# Reading an antibody interface on SSC5D, swap by swap

The target is a sequence from Clupeocephala SSC5D, a soluble scavenger receptor cysteine-rich domain-containing protein: GKEWCLFWTRIWTLNIRLVNGISTCSGRVEVFRDGQWGTVFDDGWDLTDAAVVCREMGCGDAIEAIGGAYFGQGAGQIFMGSVNCLGNETILSACESRRKGMYDHSKDAGVICDRK

The starting antibody Fv is: VH: EVQLQQSGAELVKPGASVKLSCTASGFTYTNSYNHWVKQRPEQGLEWIGRIDPGNGKTRYDPKFQGKATITADTSSNSAYLQVSSLTSEDTAVYYCARDDGDDDAMHYWGQGTSVTVSS VL: DIQMTQTTSSLSASLGDRVTISCRASQDIGNNLNWYQQKPDGTVKLLIYYADELQSGVPSRFSGSGSGTDYSLTISNLEQEDVATYFCQQGDYPPYTFGGGTKLEIK

Computed backbone of the complex, before any changes:
Amino acid sequence: GKEWCLFWTRIWTLNIRLVNGISTCSGRVEVFRDGQWGTVFDDGWDLTDAAVVCREMGCGDAIEAIGGAYFGQGAGQIFMGSVNCLGNETILSACESRRKGMYDHSKDAGVICDRK
Amino acid sequence: EVQLQQSGAELVKPGASVKLSCTASGFTYTNSYNHWVKQRPEQGLEWIGRIDPGNGKTRYDPKFQGKATITADTSSNSAYLQVSSLTSEDTAVYYCARDDGDDDAMHYWGQGTSVTVSS
Amino acid sequence: DIQMTQTTSSLSASLGDRVTISCRASQDIGNNLNWYQQKPDGTVKLLIYYADELQSGVPSRFSGSGSGTDYSLTISNLEQEDVATYFCQQGDYPPYTFGGGTKLEIK
Repeated sequence: GKEWCLFWTRIWTLNIRLVNGISTCSGRVEVFRDGQWGTVFDDGWDLTDAAVVCREMGCGDAIEAIGGAYFGQGAGQIFMGSVNCLGNETILSACESRRKGMYDHSKDAGVICDRK
Repeated sequence: EVQLQQSGAELVKPGASVKLSCTASGFTYTNSYNHWVKQRPEQGLEWIGRIDPGNGKTRYDPKFQGKATITADTSSNSAYLQVSSLTSEDTAVYYCARDDGDDDAMHYWGQGTSVTVSS
Repeated sequence: DIQMTQTTSSLSASLGDRVTISCRASQDIGNNLNWYQQKPDGTVKLLIYYADELQSGVPSRFSGSGSGTDYSLTISNLEQEDVATYFCQQGDYPPYTFGGGTKLEIK
């Protein structure tokens, strides 16, 4: 019935989101990990990384990889730093990355994708 | 056992360029970066930059942007540091180092290469 | 750039002593603090990473502590082989800057 339908629709959650952008295809990149949302550090953040994000979001190609918390500072853990995507990954979480601290959100990474 | 072997000491003239090499052996880590560090006589350590040898991506301290060029050759398991337009300020020991792919600490170090710039 | 300060540039101690070397960052670096040893012959090696994690092969008499902006390296039971210069380094955000170093001598 209704409960069964609502249950099935809930299991299709994305493990990534774009926050505080001008559209659903731009914003601060946040990653869901260990039961919580966190951010990505902008060290080495480039168009190759942004392209993986934009593709995962269904937002076409990447126009810009942005850092310095351009879309505002996030909160929580910084789950990925020194992100080094090859470009062929289907999701951002599959890219190589390094451990980073949890509290300097002045360097949170974002993207601008070409789809609106 | 991981070992980093650096090229030999260099005596060079001002205005020239020098290219230093660092060859790794015994390495088993993927996503490990090569780092270069400068130490002037009787001074501290300065991080110059790093390269991901798998894709050629680099990051530099802005002070060395344009002065230093880091490259890598995965077929020979080597990284290179080129220092251009040499002055007396470039007289230093240059270390190569590698992280372990998990954090940004430099877990393995070469023996250092002495570069002397003299007129 | 994140500045790393080691206010003690040299330190003299006796064999068997316990010594502590301090390091301060200009901002919170989330325990992303590394310690390196440079022997008089120029040999450099990692001792401690992430503030308190001991590198493989390093004697357990070396330990690290601290958080936020203030960090320390402690050497217990000082040995002659510990004569060296000790550098802290932040690994939080590039450029990955070093402290000025603390030279340890045995009297």

The site has an acidic stretch (Asp42, Asp43, Asp46, Asp49), a strand carrying Asn84, and a basic run (Arg98, Arg99, Lys100) just past Glu96. Phe41 and Tyr103 offer aromatic surface. Antibody residues are marked VH or VL and numbered sequentially along each chain; unmarked residues are the target's.

All structures and binding effects here are computed, and none is measured. Each design is compared with the reference, the best design up to that point.

## VH Asp52→His + VL Asp92→Tyr

This pair is likely to benefit binding relative to the starting Fv. VH His52 keeps the aspartate's hydrogen bond to Asn84, packs against that residue and adds a bond to Glu96. VL Tyr92 retains a backbone bond to Lys100, while its ring meets Phe41 and Met102 and it hydrogen-bonds to Asp104. Both swaps remove a negative charge near a target carboxylate, so either could be responsible. This becomes the reference.

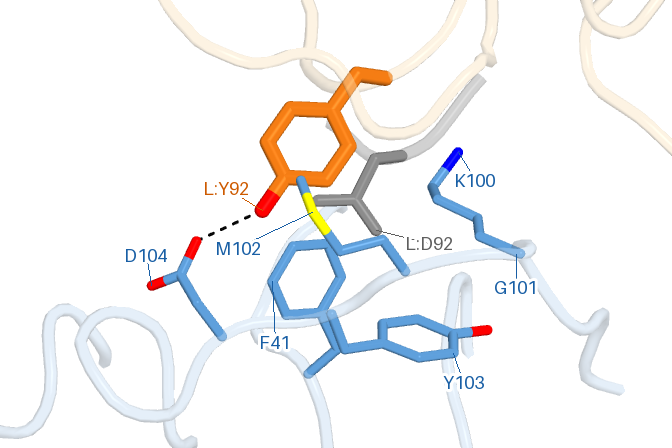
VL Asp92→Tyr near Phe41, Lys100, Met102 and Asp104, with the old side chain gray, the new one orange and target residues blue. Only one of the repeated predictions is pictured each time, with dashes for its possible hydrogen bonds; the text counts only contacts that most of the models share.

## VH Lys57→Arg + VH Asp103→Gly + VL Asn32→His + VL Tyr96→Asn

These swaps are predicted to compromise affinity severely. In the reference, VH Lys57 forms salt bridges with Asp46 and Asp49 and bonds to the backbone of Gly44 and Val83, while the VH Asp103 backbone bonds to Arg98. The two VL residues make little contact. The variant cannot be placed reliably, leaving the cause unresolved.

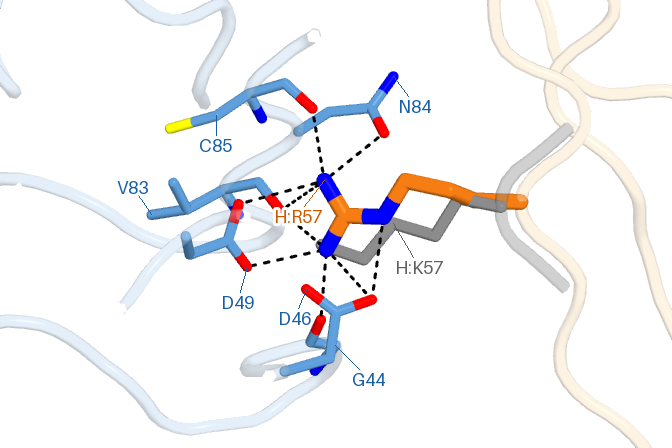
VH Lys57→Arg near Gly44, Asp46, Asp49 and Val83.

## VH Asn55→Thr

This variant shows improved binding in the model. Threonine keeps the hydrogen bond to Asn84 and the packing on Leu86, and now packs against Asn84 too. VH Tyr33 also gains contacts with Ser82 and Asn84. A compact, branched side chain seems to fit this surface more closely, and the swap joins the reference.

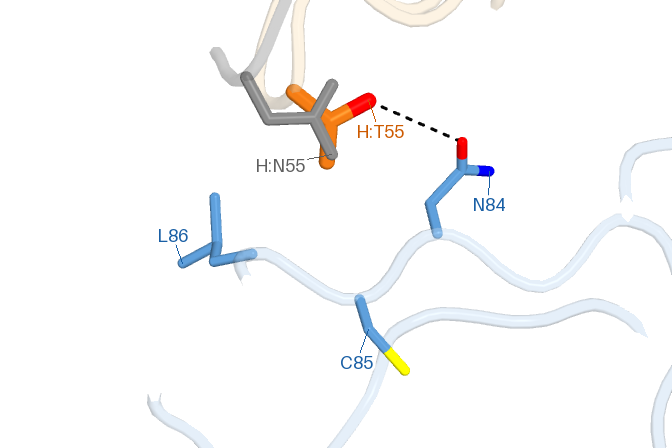
VH Asn55→Thr beside Asn84, Cys85 and Leu86.

## VH Asp99→Glu + VH Asp102→Gln + VH Asp103→Thr + VH Asp104→Tyr

The predicted binding call is a loss. VH Glu99 preserves the salt bridge to Arg98, but VH Tyr104 only packs against Arg98 and Lys100, where aspartate paired with both. VH Asn31 also loses its bonds to Ser97 and Arg98. Removing three acids from CDR-H3 may weaken its attraction to the basic run, though no single swap can be blamed.

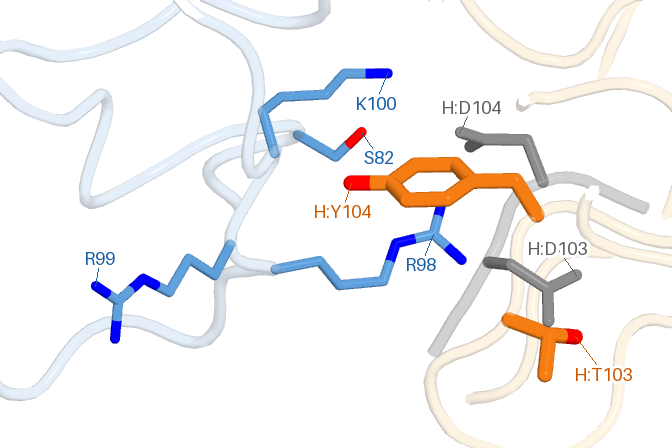
VH Asp104→Tyr and VH Asp103→Thr beside Arg98, Arg99 and Lys100.

## VL Gly91→Ala

This swap is likely neutral for binding. Glycine has no consistent contact in the reference, and alanine makes a backbone hydrogen bond to Lys100. That bond needs no side chain, and the methyl group appears merely tolerated. Glycine stays.

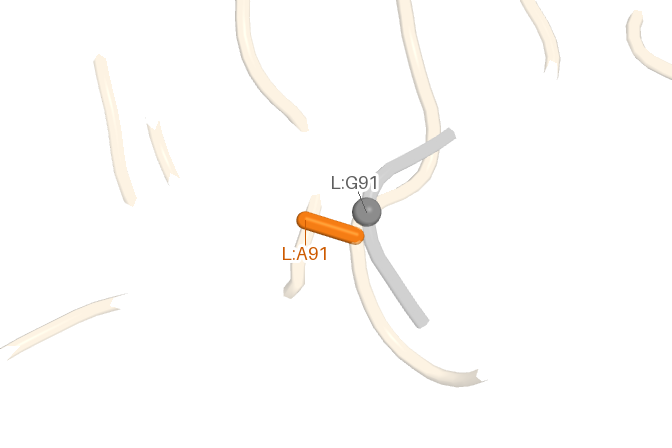
VL Gly91→Ala, with no target residue close enough to be drawn.

## VH Arg50→Ser + VH Gly54→Leu

This pair is expected to cut affinity sharply. Serine loses the hydrogen bond that VH Arg50 makes to the Asp43 backbone, and VH Tyr33 lets go of Ser82 and Asn84. VH Leu54 does pack on Leu86, which glycine only grazed. Losing a long cation beside the acidic stretch is a plausible cause, but the leucine may contribute.

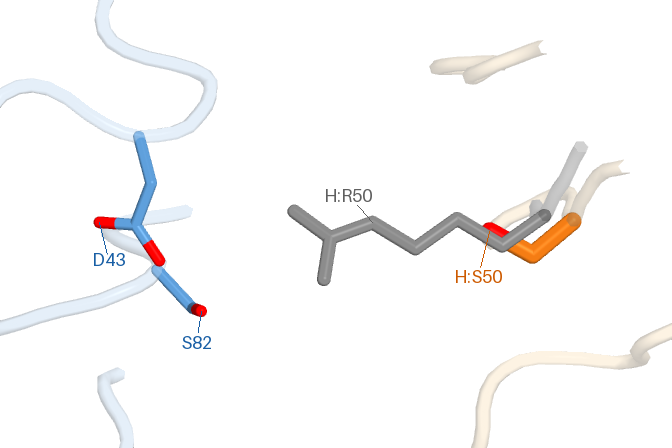
VH Arg50→Ser near Asp43 and Ser82.

## VH His52→Arg + VH Lys57→Asn

This variant shows greatly reduced binding in the model. VH Arg52 looks well placed, with a salt bridge to Glu96 and hydrogen bonds to Asn84. VH Asn57, however, replaces the lysine's whole network with a hydrogen bond to Asp46, and VH Tyr33 and VH Thr55 lose their bonds to Asn84. The short, neutral amide is probably a poor match for the paired aspartates.

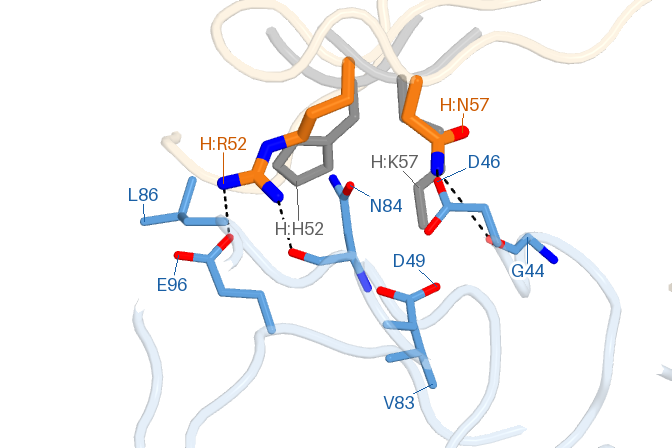
VH Lys57→Asn and VH His52→Arg near Asp46, Asp49, Asn84 and Glu96.

## VH Gly54→Arg

The computed binding call is essentially no change. Arginine forms a salt bridge with Glu96, where glycine merely brushed Leu86. The cost of desolvating and ordering a flexible side chain may cancel the gain. The reference stands.

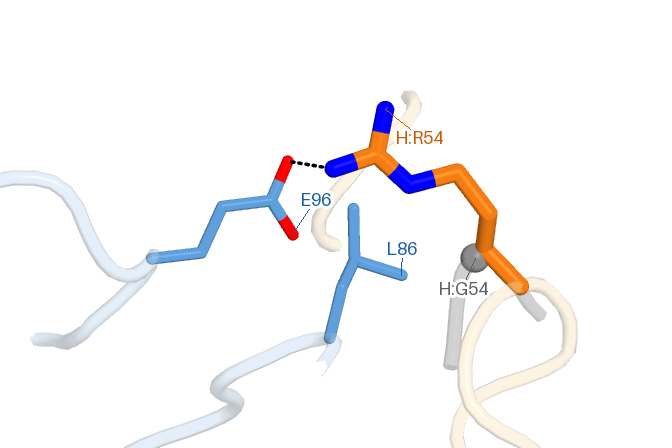
VH Gly54→Arg beside Leu86 and Glu96.

## VH Ser32→Phe + VH Arg59→Tyr + VH Gly101→Ser + VH Asp104→Thr

This set is likely to be strongly detrimental to binding. VH Thr104 gives up the salt bridges to Arg98 and Lys100, while the other positions make only glancing contact before and after. VH Tyr59 removes a positive charge near Asp42 and Asp43, and replacing VH Gly101 could restrict CDR-H3. The contacts do not separate these possibilities.

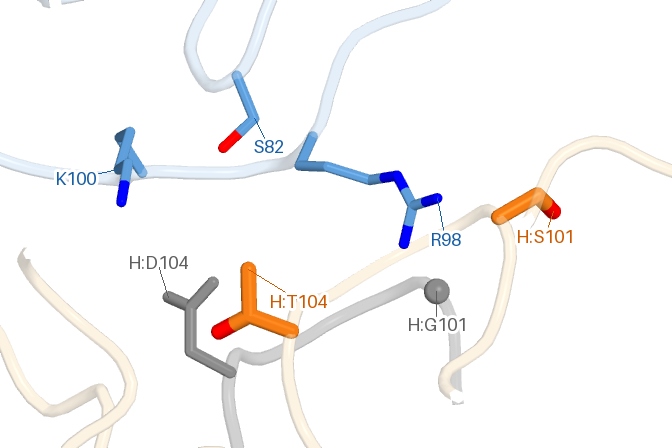
VH Asp104→Thr and VH Gly101→Ser near Ser82, Arg98 and Lys100.

## VH Lys57→Arg + VH Asp99→Lys

These swaps are predicted to compromise affinity severely. No dependable complex emerges, so only the old contacts can guide us. VH Asp99 pairs with Arg98, and a lysine there would presumably repel it. VH Arg57 keeps its charge, but the broad guanidinium may not fit where lysine's small amine sits.

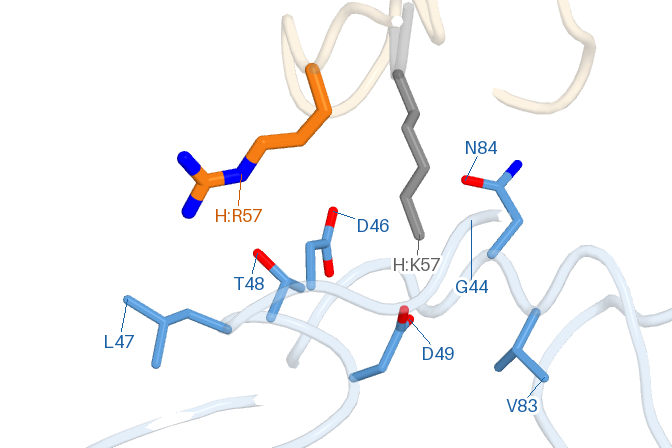
VH Lys57→Arg near Gly44, Asp46, Asp49 and Val83.

## VH Lys57→Phe + VH Asp104→Glu

This variant shows far weaker predicted binding. Again the binding mode is uncertain. VH Glu104 conserves the charge facing Arg98 and Lys100, whereas phenylalanine can supply neither the salt bridges nor the hydrogen bonds of VH Lys57. That makes the ring the likelier culprit.

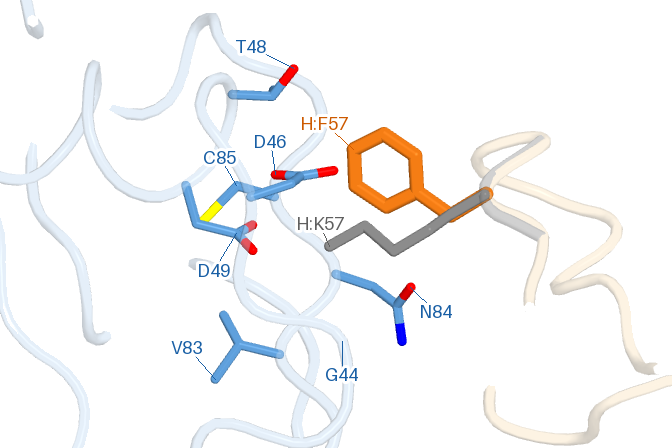
VH Lys57→Phe, laid onto the earlier design's pose, near Gly44, Asp46, Asp49 and Val83.

## VH Tyr29→Asp + VH Gly54→Arg + VH Asp102→Glu + VL Gly30→Tyr

The predicted binding call is a gain. VL Tyr30 packs against Tyr103 and Asp104, surface that glycine left unused. VH Arg54 pairs with Glu96 and now packs on it and Leu86, although VH Thr55 loses its bond to Asn84. VH positions 29 and 102 make little or no contact either way. Since the arginine was neutral alone, the tyrosine is an appealing explanation, but it is not isolated. All four enter the reference.

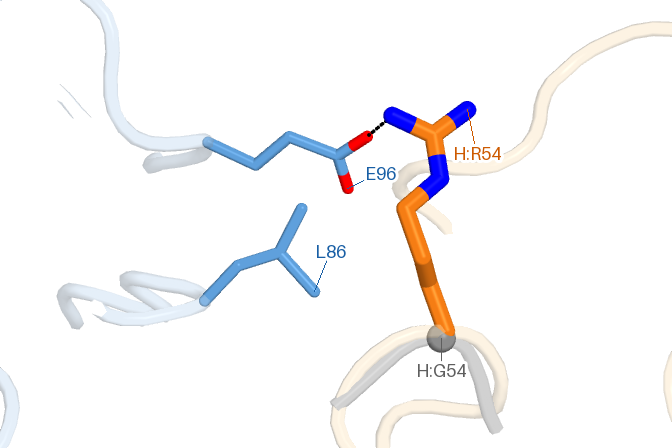
VH Gly54→Arg beside Leu86 and Glu96.

## VH Thr55→Lys

This swap is likely detrimental to binding. Lysine keeps the packing on Asn84 and Leu86, adds a salt bridge to Asp49 and bonds to the Cys85 backbone, so the contacts do not explain the loss. It may crowd positive charge between VH Arg54 and VH Lys57, which already engages Asp49.

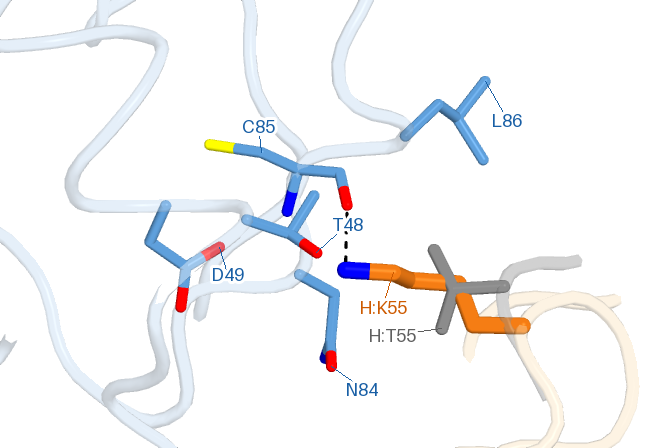
VH Thr55→Lys near Asp49, Asn84, Cys85 and Leu86.

## VH Gly101→Gln + VL Tyr93→Phe

This pair is expected to weaken affinity greatly. VL Phe93 still packs on Phe41, Asp43 and Lys107, but lacks the hydroxyl that bonds to Asp42, and VL Pro94 loses touch with Asp43. VH Gln101, like the glycine, only skims Arg98, so any cost there may lie in loop conformation.

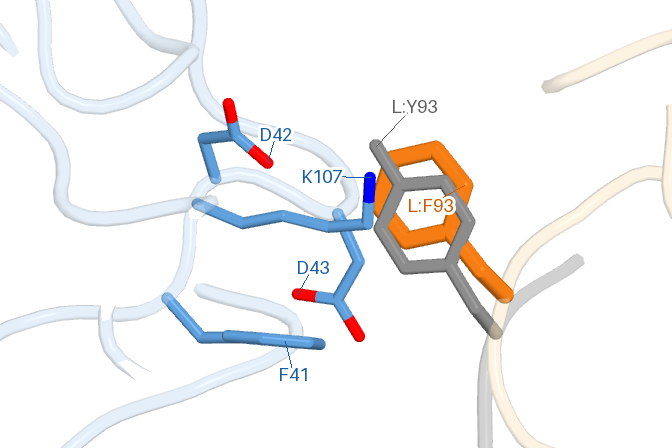
VL Tyr93→Phe among Phe41, Asp42, Asp43 and Lys107.

## VH Asp104→Ile

This variant shows roughly unchanged binding in the model. Isoleucine gives up the salt bridges to Arg98 and Lys100, but VH Asp103 now pairs with Lys100 and VL Tyr50 packs against that lysine. The neighbors appear to compensate, which cautions against blaming the earlier losses on VH position 104 alone. The reference keeps aspartate.

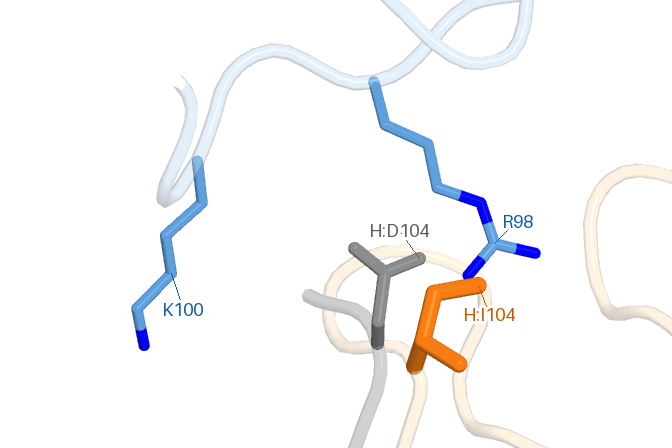
VH Asp104→Ile beside Arg98 and Lys100.

## VL Tyr30→Leu + VL Tyr93→Phe

The computed binding call is a loss. VL Leu30 still packs on Tyr103 and Asp104, and VL Phe93 again keeps its packing without the bond to Asp42. That missing hydroxyl is common to both designs with VL Phe93, suggesting it matters, though leucine may also fit less well.

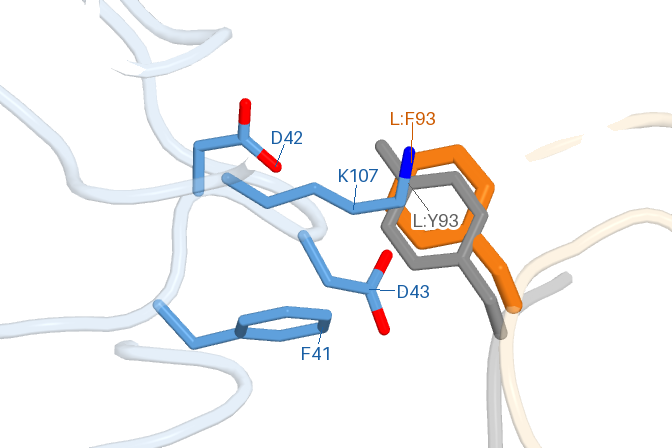
VL Tyr93→Phe among Phe41, Asp42, Asp43 and Lys107.

## The final Fv and what the target wants

The best design overall is the last reference: VH: EVQLQQSGAELVKPGASVKLSCTASGFTDTNSYNHWVKQRPEQGLEWIGRIHPRTGKTRYDPKFQGKATITADTSSNSAYLQVSSLTSEDTAVYYCARDDGEDDAMHYWGQGTSVTVSS VL: DIQMTQTTSSLSASLGDRVTISCRASQDIYNNLNWYQQKPDGTVKLLIYYADELQSGVPSRFSGSGSGTDYSLTISNLEQEDVATYFCQQGYYPPYTFGGGTKLEIK

It carries VH Tyr29→Asp + VH Asp52→His + VH Gly54→Arg + VH Asn55→Thr + VH Asp102→Glu + VL Gly30→Tyr + VL Asp92→Tyr. It is predicted to bind far better than the start, through a confidently modelled interface.

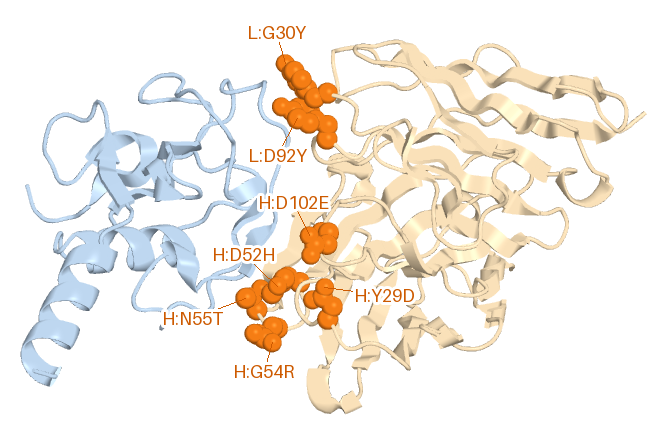
The final complex, with the target pale blue, the binder pale orange and side chains that differ from the start as orange spheres.

The predictions favor positive charge against the acidic stretch. VH Lys57 pairs with Asp46 and Asp49, and in the final model VH Arg50 and VH Arg59 both pair with Asp43. Every design replacing one of these fares far worse, even with arginine at VH 57, though always alongside other swaps.

Around Asn84, Leu86 and Glu96, they favor a hydrogen-bonding histidine at VH 52 and a compact threonine at VH 55. Arginine suits VH 54 but brings no clear gain alone. The basic run calls for an acidic CDR-H3, with VH Asp99 on Arg98; VH Asp104 can yield to isoleucine, apparently because VH Asp103 covers Lys100.

On VL, the predictions favor tyrosines at 30, 92 and 93, packing across Phe41, Tyr103 and Lys107 and bonding to Asp42 and Asp104. They argue against removing the VL Tyr93 hydroxyl, stripping several acids from CDR-H3 or putting lysine at VH 55, and they counsel caution in replacing VH Gly101. An extra salt bridge is no guarantee of better predicted binding.